Engineer: The site has a lysine on a helix, set between a hydrophobic patch and a pair of glutamates. It belongs to a phage ABA sandwich domain-containing protein from an Oligoflexia bacterium, and the binder is a nanobody.

Target sequence: MPTLWQKNGNESPRKDSHIMDAGRKLDSLIAQHVFPELFEGIDIPQFSTDLNVAWKVVEEICGRTIQLQLSGNRIWRARFHISEAHTLETRDHAGLGSTPAQAICLAALAVKGVKP

Starting nanobody: QVQLVESGGGLVQAGDSLRVSCAGSGFTFSKFNMGWFRQAPGKEREFVASITRNGIINYADSVRGRFTISRDNAESMMYLQMNSLKPEDTAVYYCAAAFGGGRDLGNRNDYFYWGQGTQVTVSS

Here is the predicted structure of the unmutated complex.
């Protein structure tokens, strides 16, 4: 049941506080950027509101050398740690959400270079 | 719109063979893992067979050796050849599609798209 709740007055955190709500908009970004061309013209799964569906996002991003850290109870953090064999470089991408599914989806967009 | 349309169900005698088909449209068929499930009256929907996009096949123990799953990506079709049918095979048979990774798709919760089902009735 994702709803876009607007904050009143000066409650918006400063530069690091815009967290996209779980729901159809976030699900569409996941379909577009994590599963390109797979869901064109068809119903988009509830990636950001159903953890079982969000786990498909984890499986798609986590290839051979990706670690997922997931922690929290009221505010959830998902972090993908990605190692590329040829460059020996590592990348960390995180997302914060009110649920694990939302956090996973936001972290996955960060992996894909998408700023919500 | 994803459409999965089963066909080929019917009434047969125990020991007969029957082939059911699933036509997929509205999506890139070759990119999805596919499965057959069945549901008898008063029972839970149960796994029958699956075939991944890479051709890896699994069967429920109750049908192994009697049923054969296959797919034709060029025609966007999946098939289930059912031999040596028993009254216990009586059920509505459902085609289902799943996305993403996975090698053993025996869990119905991994499938997002479902057909309407086709009735198979095996009389003794």
């Amino acid at each position: 049941m994702p709803t876009l709740w607007q904050k009143n007055g000066n409650e918006s955190p400063r530069k690091d506080s815009h967290i996209m709500d779980a729901g159809r908009k976030l699900d569409s970004l996941i379909a577009q950027h994590v599963f390109p061309e797979l869901f064109e013209g068809i119903d988009i799964p509830q990636f950001s509101t159903d953890l079982n569906v969000a786990w498909k996002v984890v499986e798609e991003i986590c290839g051979r050398t990706i670690q997922l850290q997931l922690s929290g109870n009221r505010i959830w953090r998902a972090r993908f740690h990605i190692s590329e064999a040829h460059t020996l470089e590592t990348r960390d991408h995180a997302g914060l959400g009110s649920t694990p599914a939302q956090a996973i989806c936001l972290a996955a967009l960060a992996v894909k270079g998408v700023k919500p | 719109q994803v459409q999965l349309v089963e066909s080929g169900g019917g009434l047969v005698q125990a020991g007969d063979s029957l082939r059911v088909s699933c036509a997929g449209s509205g999506f890139t068929f070759s990119k999805f893992n596919m499965g057959w499930f069945r549901q008898a009256p008063g029972k839970e929907r149960e796994f029958v067979a699956s075939i991944t996009r890479n051709g890896i096949i699994n069967y429920a123990d109750s049908v192994r050796g009697r049923f054969t799953i296959s797919r034709d990506n060029a025609e966007s079709m999946m098939y289930l050849q059912m031999n040596s049918l028993k009254p216990e095979d009586t059920a509505v048979y459902y085609c289902a599609a799943a996305f993403g990774g996975g090698r053993d798709l025996g869990n119905r919760n991994d499938y997002f798209y479902w057909g309407q089902g086709t009735q198979v009735t095996v009389s003794s």

How do they meet?

Analyst: All the structures and binding effects here are computed, not measured. Numbering runs sequentially along each chain. That lysine is target Lys56, beside Phe35, Phe39, Pro45 and Phe47. The binder's CDR3 covers this patch, while CDR1 lies along a loop bearing Leu38 and Ile42. The starting nanobody is our first reference, the best design so far.

Engineer: What happens to affinity when binder Phe32 changes to Leu?

Analyst: Predicted affinity falls. Phe32, in CDR1, rests against target Leu38, and leucine may be too small to replace the ring. The mutant has no reliable pose, so its contacts are unknown.

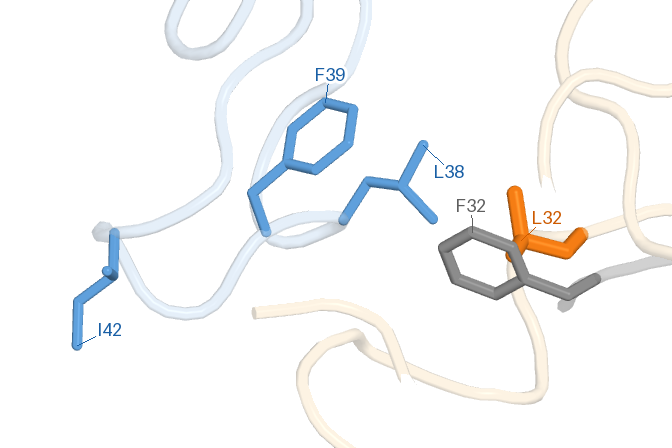
Phe32 to Leu near Leu38, Phe39 and Ile42, with the old side chain gray, the new one orange and target residues blue. These views use one predicted model apiece and draw its polar contacts as dashes; the text follows the consensus of the predictions, so the two can differ.

Engineer: With Phe32 to Met and Phe99 to Leu, is binding tightened or loosened?

Analyst: Loosened, by the look of the prediction. In CDR3, Phe99 nestles among target Phe35, Phe39, Pro45, Phe47 and Lys56, and its backbone hydrogen-bonds to Lys56. Losing either ring could hurt, but the mutant's placement is uncertain.

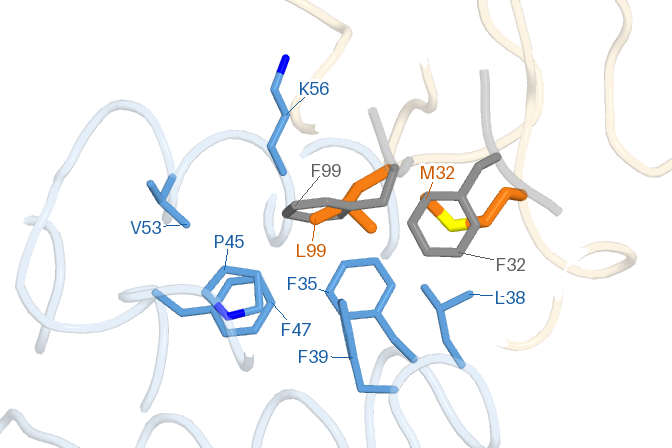
Phe32 to Met and Phe99 to Leu, near target Leu38, Phe39 and Phe47.

Engineer: Is Phe99 to Val with Asp110 to Asn predicted to strengthen or weaken binding?

Analyst: Predicted to weaken it greatly, with no dependable pose. Valine probably underfills the hydrophobic patch, while asparagine removes a charge from a CDR3 residue that only grazes target Lys56. Their effects cannot be separated.

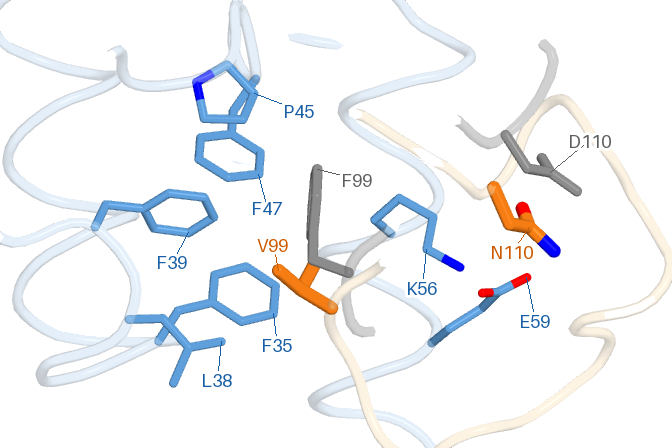
Phe99 to Val and Asp110 to Asn, near target Phe39, Lys56 and Glu59.

Engineer: What do Phe27 to Leu and Tyr113 to Phe do to affinity?

Analyst: Computed affinity falls. In the reference, Phe27 of CDR1 touches target Ile42, and Tyr113 of CDR3 leans on Phe39 and hydrogen-bonds to the Asp43 backbone. Phenylalanine lacks the hydroxyl, a possible cause, though the mutant's contacts are unresolved.

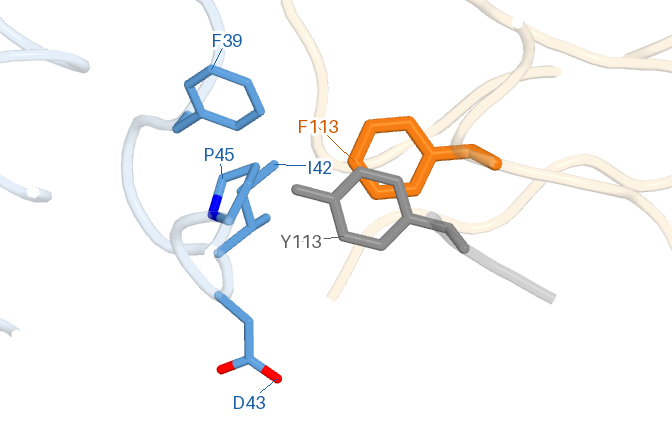
Tyr113 to Phe, near target Phe39 and Asp43.

Engineer: Do Lys31 to His and Phe99 to Gln tighten or loosen binding?

Analyst: They loosen it in the model, leaving the pose in doubt. Lys31, in CDR1, normally lies against target Leu38. Histidine is shorter, and polar glutamine seems a poor match for Phe99's greasy surroundings.

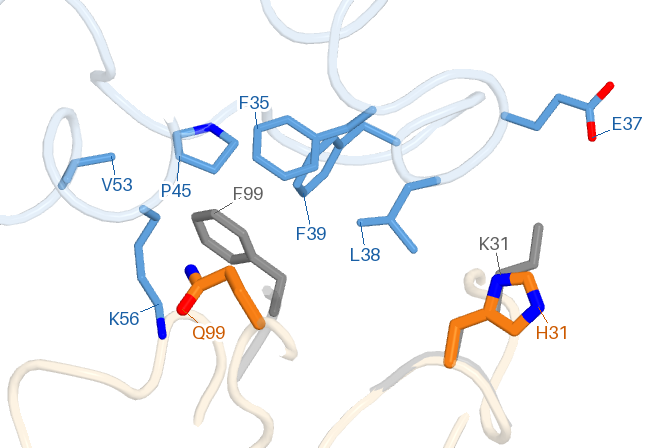
Lys31 to His and Phe99 to Gln, overlaid on the reference pose near target Leu38 and Phe39.

Engineer: Should Phe99 to Ile with Tyr113 to Gly strengthen or weaken binding?

Analyst: It is predicted to weaken it sharply. No trustworthy arrangement emerges, but both rings that meet target Phe39 are gone, and glycine leaves no side chain to reach Asp43.

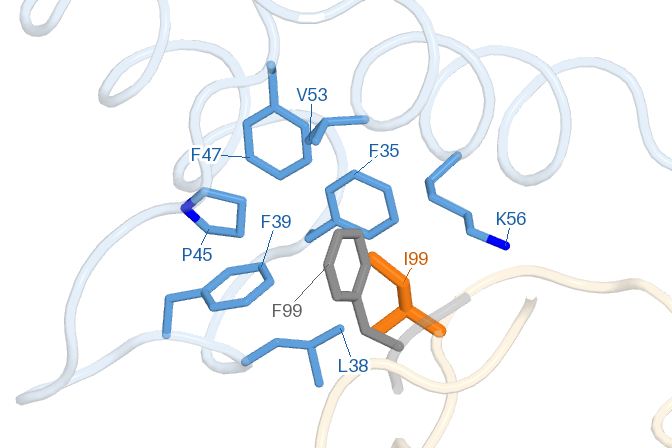
Phe99 to Ile, near target Phe35, Phe39 and Phe47.

Engineer: Where does affinity go with Gly100 to Ser and Tyr113 to Phe?

Analyst: Down, as modelled, with the pose unsettled. Gly100 just brushes target Glu60, and serine might constrain CDR3 there. Tyr113's hydroxyl is missing again, though never as the sole change.

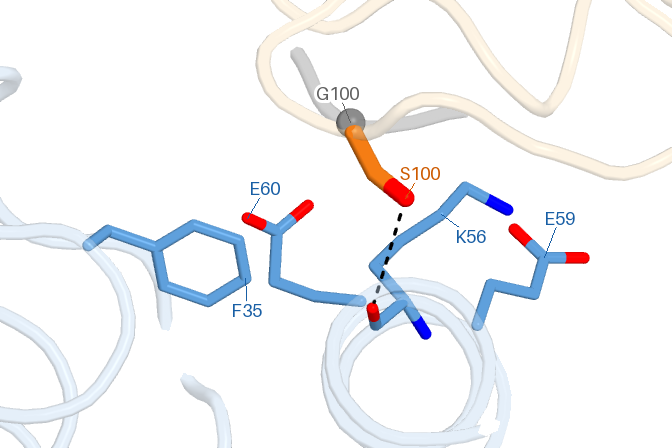
Gly100 to Ser, near target Lys56, Glu59 and Glu60.

Engineer: With Phe112 to Pro and Tyr113 to Thr, is binding tighter or looser?

Analyst: Looser, the prediction suggests. These CDR3 rings cover target Pro45 and Phe39, respectively. Smaller residues presumably cover less, although the mutant cannot be placed with confidence.

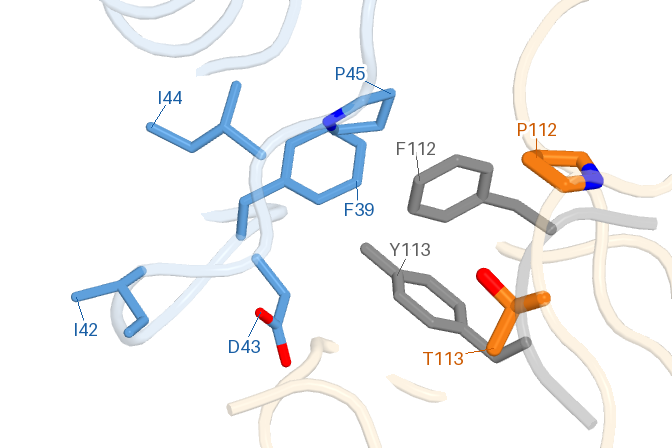
Phe112 to Pro and Tyr113 to Thr, near target Phe39, Asp43 and Pro45.

Engineer: Would Phe99 to Tyr with Phe112 to Leu strengthen or weaken binding?

Analyst: Predicted binding is much weaker, and the pose unreliable. Tyrosine keeps the ring but brings a hydroxyl to a hydrophobic patch, while leucine removes the ring over target Pro45. Either could be responsible.

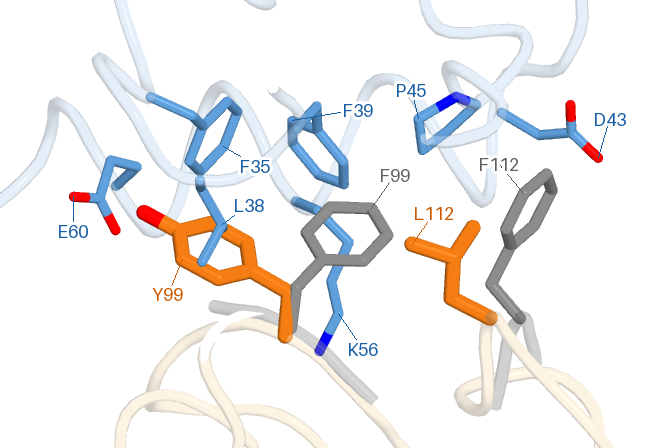
Phe99 to Tyr and Phe112 to Leu, overlaid on the reference pose near target Phe39 and Pro45.

Engineer: What happens to affinity with Thr28 to Arg and Phe32 to Tyr?

Analyst: Predicted affinity rises. Thr28, in CDR1, has no lasting contact, whereas arginine lies along target Glu37 and forms a salt bridge with Glu40. Tyr32 keeps the Leu38 contact and adds a hydrogen bond to its backbone. Binder Asp110 also gains a salt bridge with Lys56. This mutant becomes the reference.

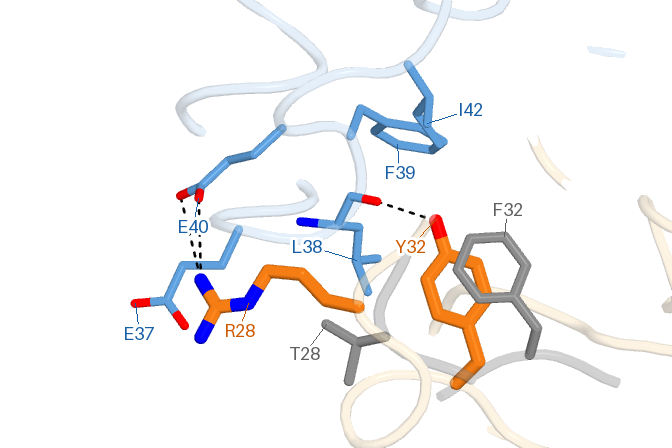
Thr28 to Arg and Phe32 to Tyr, near target Glu37, Leu38 and Glu40.

Engineer: With Arg28 to Thr and Asp110 to Ser, is binding tightened or loosened?

Analyst: Greatly loosened, going by the model, which finds no secure pose. The changes remove the charges that pair with target Glu40 and Lys56, so either loss might matter.

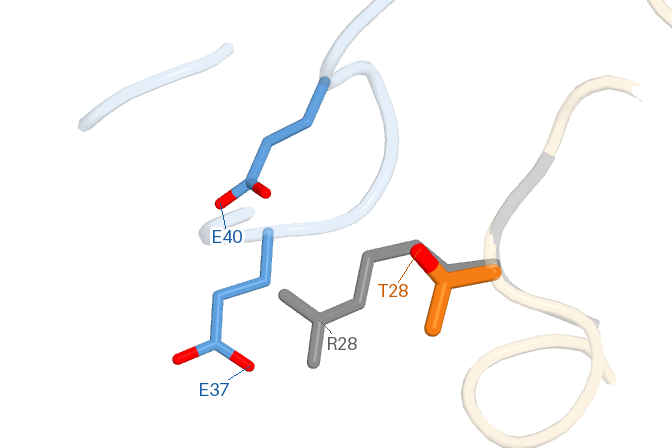
Arg28 to Thr, overlaid on the reference pose near target Glu37 and Glu40.

Engineer: Is Arg28 to Tyr with Tyr32 to Ile expected to strengthen or weaken binding?

Analyst: Expected to weaken it severely. The new contacts are uncertain, but tyrosine offers target Glu40 no positive charge, and isoleucine has no hydroxyl for the Leu38 backbone.

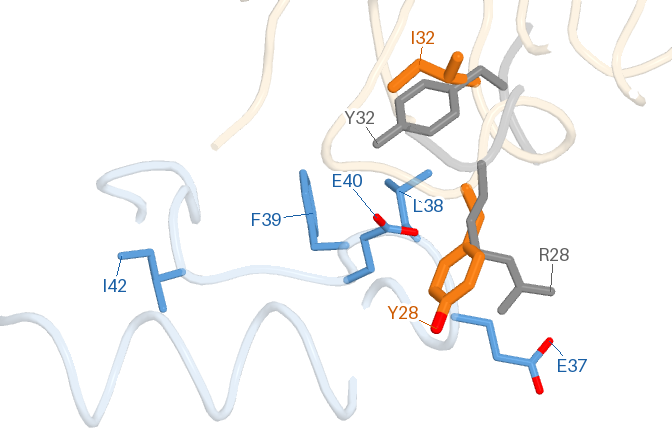
Arg28 to Tyr and Tyr32 to Ile, near target Glu37, Leu38 and Glu40.

Engineer: What does Arg28 to Thr alone do to affinity?

Analyst: Computed affinity falls steeply, and the pose becomes doubtful. This isolates Arg28: Tyr32 cannot sustain the gain without it. Its reach and charge probably suit target Glu37 and Glu40.

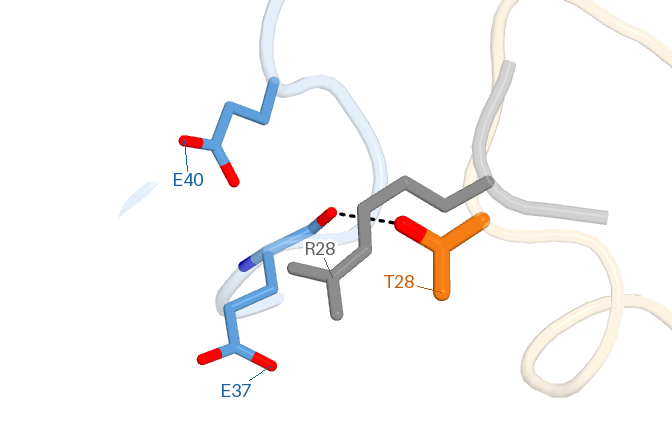
Arg28 to Thr, near target Glu37 and Glu40.

Engineer: Do Ala98 to Asp and Arg103 to Leu tighten or loosen binding?

Analyst: They tighten it, by the look of the prediction. Both sit in CDR3. Ala98 has no consistent contact, but aspartate forms a salt bridge with target Lys56, as Asp110 loses its own. Leu103 keeps arginine's contacts with Glu59, Gly63 and Arg64, giving up Ile66 and hydrogen bonds to the Gly63 and Arg64 backbones. It may help by removing a positive charge near Arg64, but neither change is isolated. Both enter the reference.

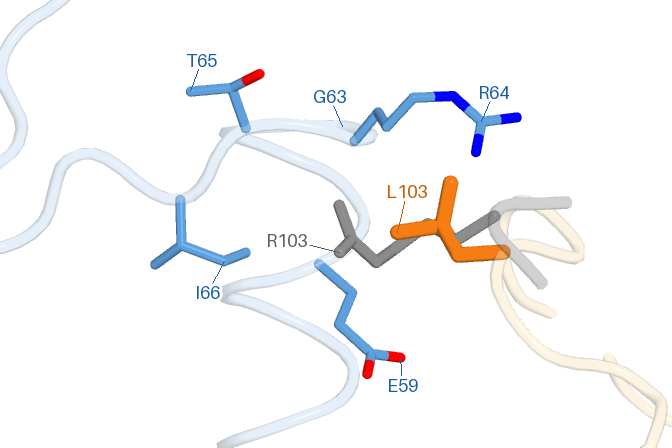
Arg103 to Leu, near target Glu59, Gly63, Arg64 and Ile66.

Engineer: Is Asp110 to Ser predicted to strengthen or weaken binding?

Analyst: Neither; predicted binding stays about the same. Serine keeps the backbone hydrogen bond to target Lys56 and removes a like charge near Glu59. With Asp98 supplying the salt bridge, this side chain seems to matter little. The reference retains Asp110.

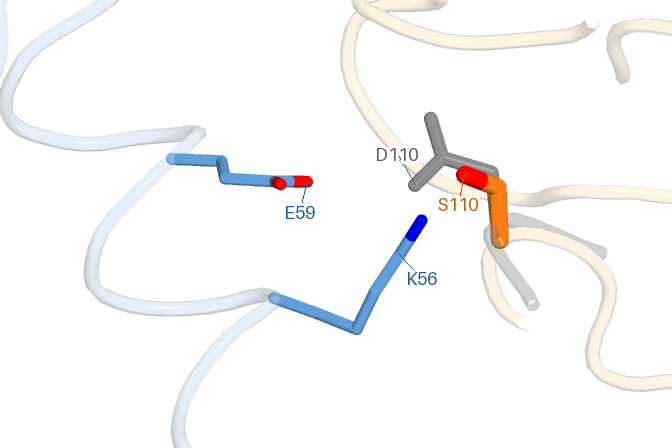
Asp110 to Ser, near target Lys56 and Glu59.

Engineer: How does affinity respond to Gly101 to Pro?

Analyst: It rises in the model. Glycine's backbone hydrogen bond to target Glu60 gives way to a proline ring against Glu59 and Glu60, and binder Leu103 gains a backbone hydrogen bond to Arg64. Proline may also stiffen CDR3 in a useful shape. This is the new reference.

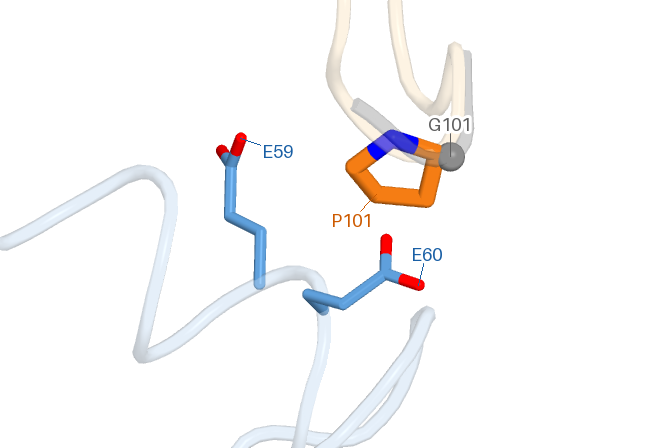
Gly101 to Pro, near target Glu59 and Glu60.

Engineer: With Phe112 to Val, is binding tightened or loosened?

Analyst: Markedly loosened, as computed. Phe112 spans target Pro45 and Val53, while valine meets only Lys56. Binder Arg28 gains a hydrogen bond to the Glu37 backbone, but it and Lys31 lose their salt bridges to Glu37, and binder Val2 leaves Ile42. The ring may therefore help seat the whole nanobody.

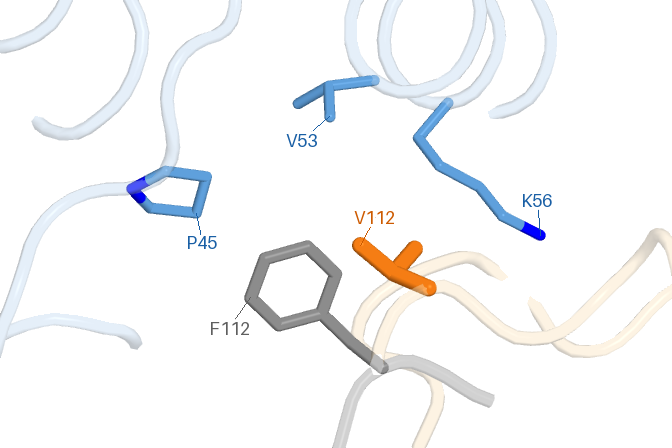
Phe112 to Val, near target Pro45, Val53 and Lys56.

Engineer: Would Tyr32 to Ile with Phe112 to Leu strengthen or weaken binding?

Analyst: They are predicted to weaken it greatly. Ile32 still touches target Leu38 but loses the hydrogen bond. Leu112 reaches Val53 and Lys56 but misses Pro45, and binder Val2 again leaves Ile42. New contacts from Arg28 to the Glu37 backbone and from Phe99 to Leu38 apparently fail to compensate.

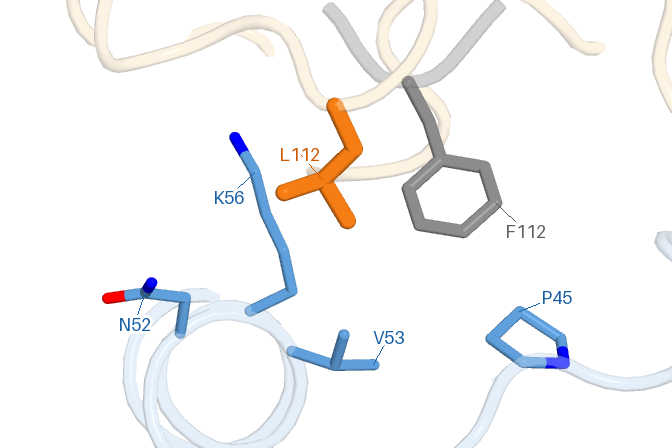
Phe112 to Leu, near target Pro45, Val53 and Lys56.

Engineer: Which design is best overall?

Analyst: The one carrying Thr28 to Arg, Phe32 to Tyr, Ala98 to Asp, Gly101 to Pro and Arg103 to Leu. It has a confidently modelled interface and far stronger predicted binding than the start.

Its sequence: QVQLVESGGGLVQAGDSLRVSCAGSGFRFSKYNMGWFRQAPGKEREFVASITRNGIINYADSVRGRFTISRDNAESMMYLQMNSLKPEDTAVYYCAADFGPGLDLGNRNDYFYWGQGTQVTVSS

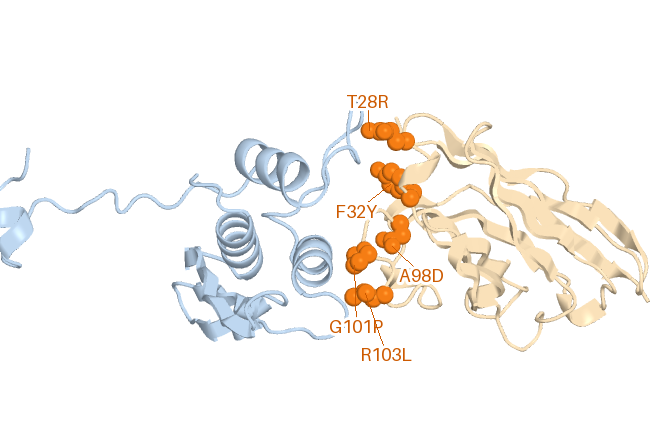
The final complex, with the target pale blue, the binder pale orange and changed side chains as orange spheres.

Engineer: What does this target want from a binder?

Analyst: The predictions favor aromatic cover for its hydrophobic surface: binder Phe99 among the target's phenylalanines, Phe112 over Pro45 and Val53, and Tyr32 against Leu38, its hydroxyl available to the backbone. Around that they favor complementary charges, with Arg28 facing Glu37 and Glu40, Lys31 beside Glu37, and Asp98 facing Lys56. Pro101 suits the helix at Glu59 and Glu60, with Leu103 alongside, and position 110 tolerates serine in the Asp98 background.

The clearest single changes support Arg28, Pro101 and Phe112; evidence for Phe99, Asp98, Leu103 and keeping Tyr113 comes only from paired changes. The predictions argue against removing the positive charge at 28 or trading the interface rings for smaller side chains.